Scientist: The target is a CinA C-terminal domain-containing protein from Exobasidiales: MSYPTPELQPLLEEIGSLLNETGQTLAIAESTTGGLLSAALLSVNGAAGWYKGGAVLYTLDARSEYAGWTKEDVENYRGPTEGVASTLANGVKKRLNATLCIGEAGIAGPMSPSRRLPPGLTCLAIARDDGPPITKTVMTGVRDRIVNMHAFTEEALKLLHETLTKMKQGNAKL

The starting nanobody, numbered sequentially along its chain, is: QVQLQESGGGLVQAGGSLRLSCAASGSSISNYIVGWYRQAPGKQREFVAISSTYLKFSAGSVKGRFTISRDNAKNTVYLQMNSLEPEDTAVYYCNVREGVDGYWGQGTQVTVSA

In silico complex, binder last:
Amino acid sequence: MSYPTPELQPLLEEIGSLLNETGQTLAIAESTTGGLLSAALLSVNGAAGWYKGGAVLYTLDARSEYAGWTKEDVENYRGPTEGVASTLANGVKKRLNATLCIGEAGIAGPMSPSRRLPPGLTCLAIARDDGPPITKTVMTGVRDRIVNMHAFTEEALKLLHETLTKMKQGNAKL
Amino acid sequence: QVQLQESGGGLVQAGGSLRLSCAASGSSISNYIVGWYRQAPGKQREFVAISSTYLKFSAGSVKGRFTISRDNAKNTVYLQMNSLEPEDTAVYYCNVREGVDGYWGQGTQVTVSA
Repeated sequence: MSYPTPELQPLLEEIGSLLNETGQTLAIAESTTGGLLSAALLSVNGAAGWYKGGAVLYTLDARSEYAGWTKEDVENYRGPTEGVASTLANGVKKRLNATLCIGEAGIAGPMSPSRRLPPGLTCLAIARDDGPPITKTVMTGVRDRIVNMHAFTEEALKLLHETLTKMKQGNAKL
Repeated sequence: QVQLQESGGGLVQAGGSLRLSCAASGSSISNYIVGWYRQAPGKQREFVAISSTYLKFSAGSVKGRFTISRDNAKNTVYLQMNSLEPEDTAVYYCNVREGVDGYWGQGTQVTVSA
């Protein structure tokens, strides 16, 4: 069994190429993907040139210790949102001095904390130097924990690829 | 806005096969999460199969018998249904998702006779 799968490998290679071409560095602030996002990215030859590090921020303790969440952030936490993903991304980006950071916060299932936060929901953010985080919310429509962990990882990689593609197009016009 | 048009349902004897189709219009679905769901009379709609760009998964009750696929050039999603059983009788719905936006077809009836 291989990870990342053959189907993901072309996307990952293109992300690596785009990071090199745009001069970006990347950090990872993942929660429910459990390390799958970092593992996929680190499978790319040459990742040492752009990968700054990552954290698995599944627990509130980890968010405090690794992403700079304050006591107030912990007390105000009410489940995943684009804001939560953004704060995780910003916190890890700052700590690792990266130019980009993916943040991820979701609910893989099969259980959820409330009916308003169903399994299959994840919130994604890409923290960057030149503006507010780029965010996206995804609902997979399934309750399977492992399927959701992989689907969330795929969606994060696709968002990163889209973001890097736009950065390359903007750089070409300079 | 994505509009979905399902087809391929009908009456089939147990052990038979059907292929459902779901033609999408309005936007390309190549990057969408696509799926099939079903609803039997008096029951809640249940998950059957899902496909993203890189992932396919089927519900345990249909594992090994039903396969989701797509043809991005035709903007169409498929469900190949083999070894059909009477308990597979339901209205089958196509679903596509982009982010949180979900789009549903009107459904196609599948009836499996003993």

Colleague: All structures and binding effects here come from computation, not measurement.

Scientist: What does Y to R at position 54 of the binder do?

Colleague: Computed binding goes down sharply. In CDR2, Y54 lies against the target's E7, L8, L11, E154 and K158, and its backbone hydrogen-bonds to E154. The arginine design has no reliable pose, but a flexible, charged side chain probably covers those leucines poorly. The starting sequence remains the template, our best so far.

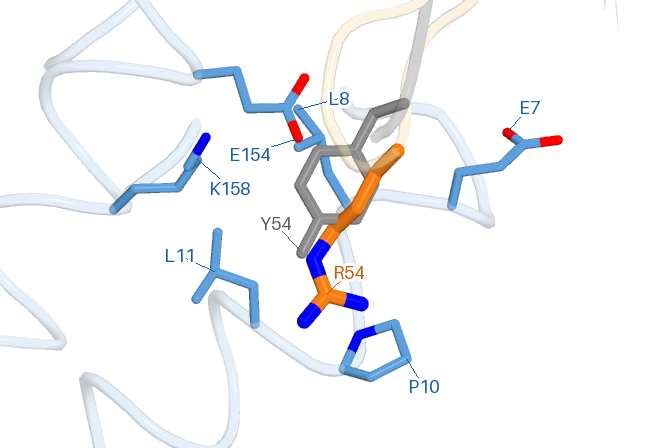
Y to R at position 54, with the old side chain gray, the new one orange, and target residues E7, L8, P10, L11, E154 and K158 blue. Each close-up shows one of several predicted models, with close polar atoms joined by dashes; only those that persist from model to model count as bonds in the text.

Scientist: And N to A at position 31, in CDR1?

Colleague: It underperforms the template in silico. Both residues hydrogen-bond to the target's K158 through their backbone, so the contacts don't explain the drop.

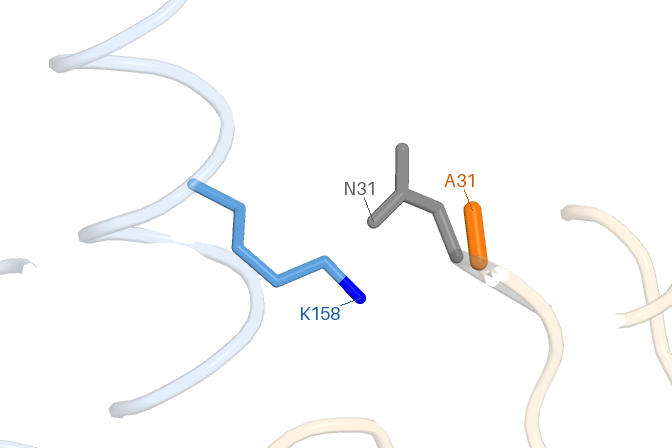
N to A at position 31, with target K158.

Scientist: What about V to H at position 100, in CDR3?

Colleague: That is predicted to be very harmful. V100 rests against the target's T137, while the histidine design cannot be placed with confidence. A larger, more polar ring may fit badly there.

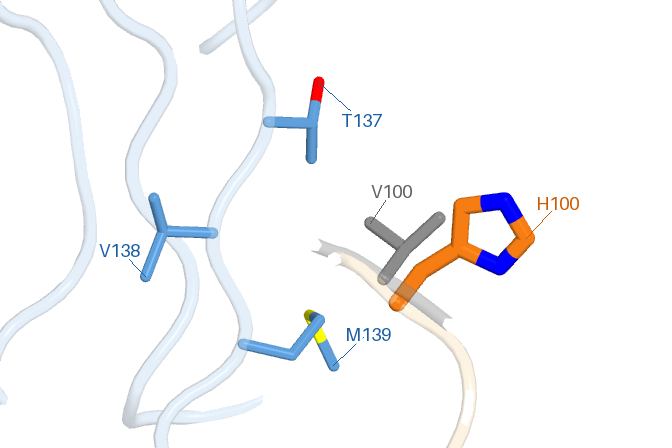
V to H at position 100, with target T137, V138 and M139.

Scientist: Next door, G to S at position 99?

Colleague: By the model, that design is less likely to bind. G99 makes a backbone-to-backbone hydrogen bond with M139 on a target strand. The pose with serine is uncertain, so I can only suggest that the loop needs glycine's small size or flexibility.

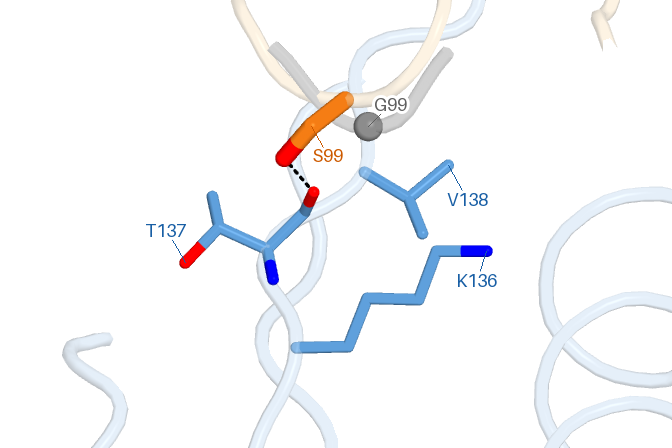
G to S at position 99, with target K136, T137 and V138.

Scientist: How does Y to K at position 32 fare?

Colleague: It outperforms the template by a wide margin in silico and replaces it. Neither residue at this CDR1 position touches the target consistently. Elsewhere, the binder's I50, T53 and L55 gain packing against the target's V147, K158 and L8 respectively, while binder E98 loses its salt bridge to target K136. The benefit may be indirect, through how CDR2 settles.

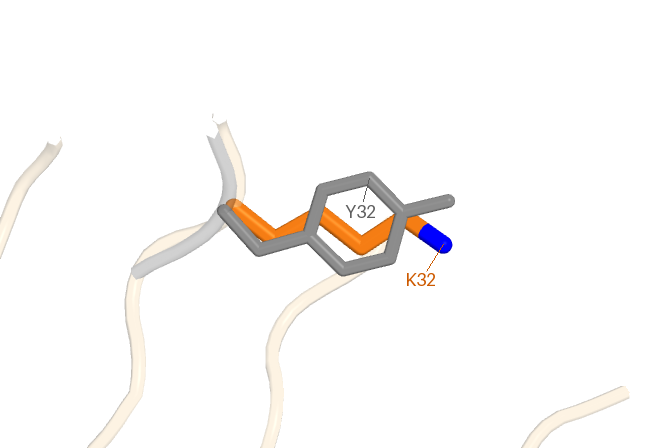
Y to K at position 32, with no target residue near enough to draw.

Scientist: With K32 in place, S to G at position 52, in CDR2?

Colleague: Computed binding goes up, and this design becomes the template. Serine hydrogen-bonds to the target's E154, which glycine only grazes, but the binder's L55 gains contact with target H150. Removing serine may let the loop adjust in a way that outweighs the lost bond.

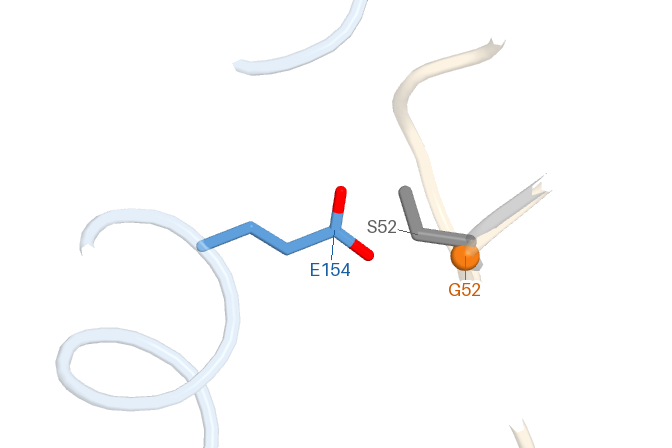
S to G at position 52, with target E154.

Scientist: On that template, G to V at position 99?

Colleague: The swap is predicted to destabilize the complex. G99 now only brushes the target's T137, V138 and M139, and valine brushes T137 and M139. The binder's R97 loses its hydrogen bond to the M139 backbone and its packing against T140, and binder Y37 stops packing against target G141. As with serine, a side chain here may distort CDR3.

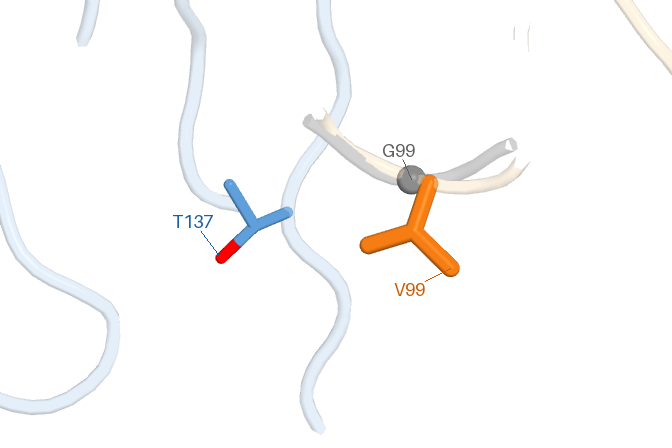
G to V at position 99, with target T137.

Scientist: What happens with I to H at position 33, in CDR1?

Colleague: Computed binding falls steeply. I33 sits against the target's T140, whereas histidine contacts E155 and hydrogen-bonds to it. The binder's R97 gains contact with target G141 but loses its bond to M139, and Y37 loses its G141 packing. The new hydrogen bond apparently cannot make up for a disturbed fit along this target loop.

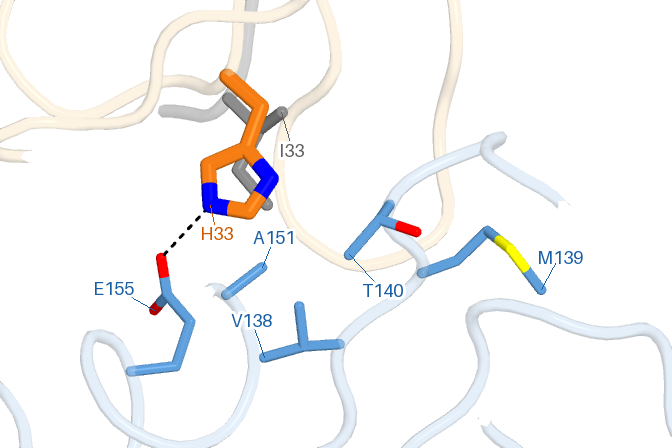
I to H at position 33, with target V138, M139, T140, A151 and E155.

Scientist: And L to I at position 55, in CDR2?

Colleague: It underperforms in silico. Leucine nestles against the target's L8, H150 and E154. Isoleucine keeps the E154 packing and backbone hydrogen bond but trades L8 and H150 for A151, and binder Y37 loses its packing against G141. The two side chains are the same size, so where they branch seems to matter.

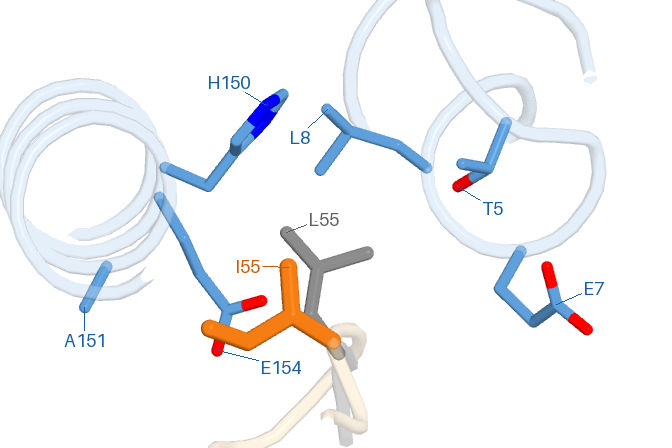
L to I at position 55, with target T5, E7, L8, H150, A151 and E154.

Scientist: What about L to Y at position 55?

Colleague: That design is far less likely to bind, by the model. Tyrosine also holds on to E154 and meets A151 in place of L8 and H150, with the same loss at Y37. Its long, polar-tipped ring probably cannot sit where leucine does.

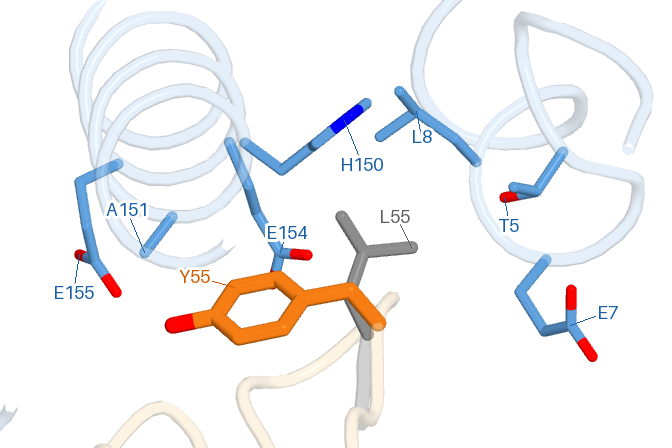
L to Y at position 55, with target T5, E7, L8, H150, A151, E154 and E155.

Scientist: And L to F at position 55?

Colleague: It is predicted to be harmful. Phenylalanine makes the same trade for A151, and Y37 again loses its packing, although binder V100 gains contact with target M139. The penalty is milder than tyrosine's, which suggests the hydroxyl adds a cost of its own.

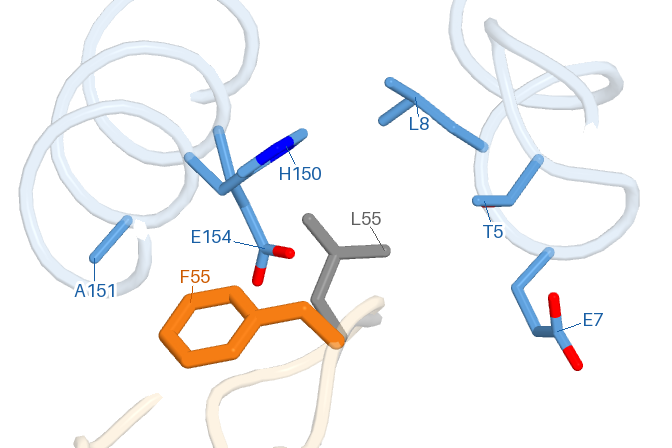
L to F at position 55, with target T5, E7, L8, H150, A151 and E154.

Scientist: How does G to L at position 52 do?

Colleague: Computed binding stays about level, so the template keeps glycine. Where glycine hardly reaches the target's E154, leucine presses against A151, E154 and E155, but binder N31 loses its backbone bond to K158. These changes may cancel. Since leucine fits, glycine's advantage over serine is unlikely to be just its size.

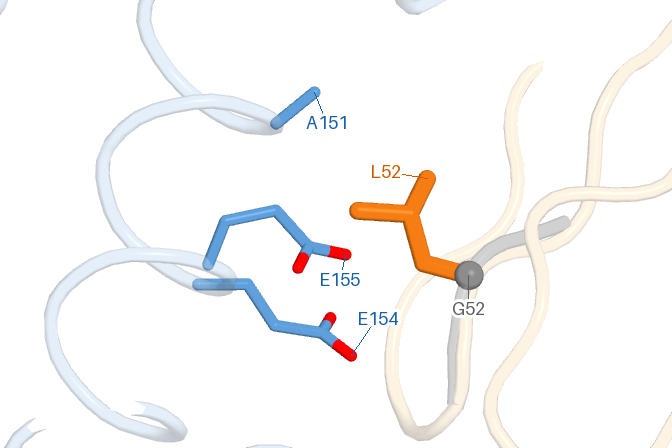
G to L at position 52, with target A151, E154 and E155.

Scientist: What does I to T at position 50, in CDR2, do?

Colleague: It is predicted to destabilize the complex. Isoleucine spans the target's V142 and V147, while threonine reaches only V142, and binder Y37 loses its G141 packing. A shorter, polar side chain is probably a poor partner for two hydrophobic valines.

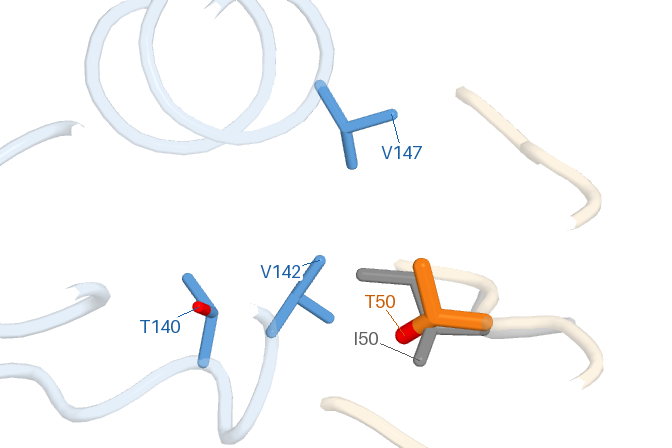
I to T at position 50, with target T140, V142 and V147.

Scientist: And R to W at position 97, in CDR3?

Colleague: The swap is predicted to be harmless but no real help, so arginine stays. Both lie against the target's M139 and T140. Tryptophan gives up the hydrogen bond to the M139 backbone and adds contact with G141, so broader packing may compensate.

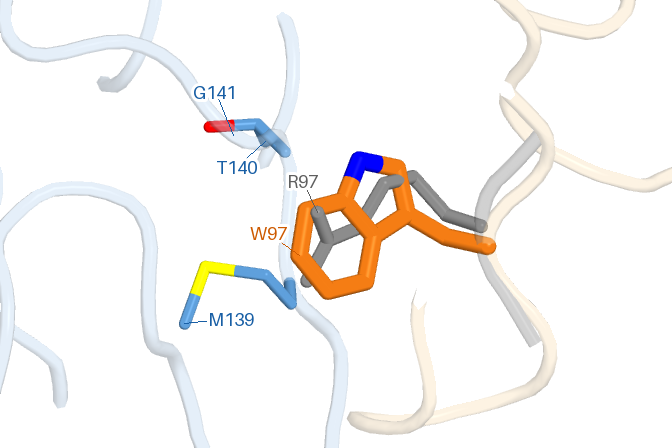
R to W at position 97, with target M139, T140 and G141.

Scientist: What about L to W at position 55?

Colleague: It underperforms badly in silico. Tryptophan keeps the E154 contacts but exchanges the target's L8 and H150 for A151. Binder T53 loses its packing against target K158, while R97 gains some against G141. The bulky ring may push CDR2 out of position.

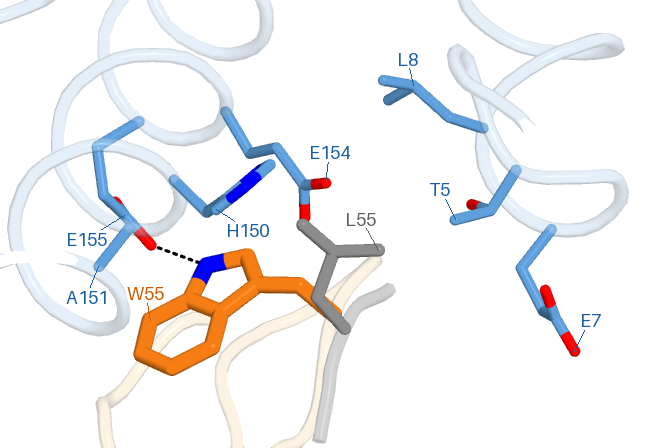
L to W at position 55, with target T5, E7, L8, H150, A151, E154 and E155.

Scientist: And N to D at position 31?

Colleague: Computed binding is essentially unchanged, and the template keeps asparagine. The backbone bond to the target's K158 persists. As alanine also keeps that bond yet fares worse, a polar side chain of asparagine's shape may help support CDR1.

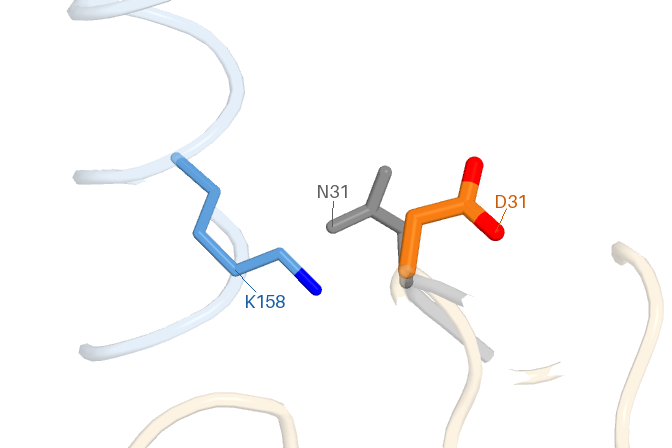
N to D at position 31, with target K158.

Scientist: Which design is best overall?

Colleague: The one carrying Y to K at position 32 and S to G at position 52. It far outperforms the start in silico, and its interface is predicted with confidence: QVQLQESGGGLVQAGGSLRLSCAASGSSISNKIVGWYRQAPGKQREFVAISGTYLKFSAGSVKGRFTISRDNAKNTVYLQMNSLEPEDTAVYYCNVREGVDGYWGQGTQVTVSA

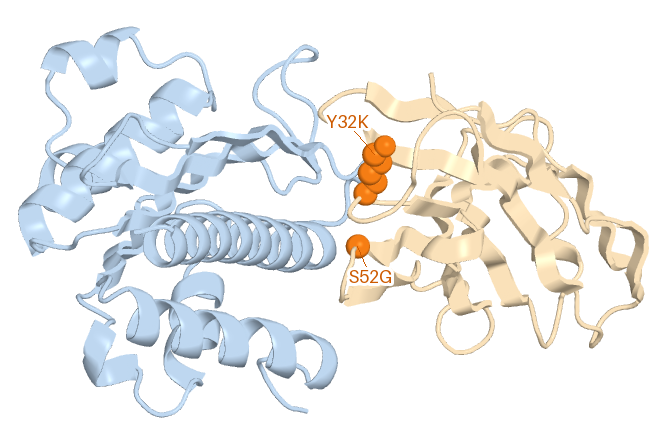
The final complex, with the target pale blue, the binder pale orange and the side chains that differ from the start as orange spheres.

Scientist: So what does this target want from a binder?

Colleague: The predictions favor a CDR2 fitted closely to the target's helices, with the backbones of T53, Y54 and L55 hydrogen-bonding to target E154. They prefer tyrosine to arginine at position 54, over the target's L8 and L11. At 55 they favor leucine, the only residue tried that reaches L8 and H150, and at 50 a hydrophobic isoleucine spanning V142 and V147.

Along the target's strand and loop, they favor the binder's nonpolar I33 and V100, glycine at 99, and either arginine or tryptophan at 97. The binder's Y37, F47 and F57 also make contact but are untested. Lysine beats tyrosine at 32, glycine or leucine suits 52, and asparagine or aspartate suits 31.

By the model, avoid histidine at 33 or 100, serine or valine at 99, threonine at 50, and isoleucine or aromatic rings at 55. Preserving the existing fit appears to matter more than adding a hydrogen bond or extra bulk.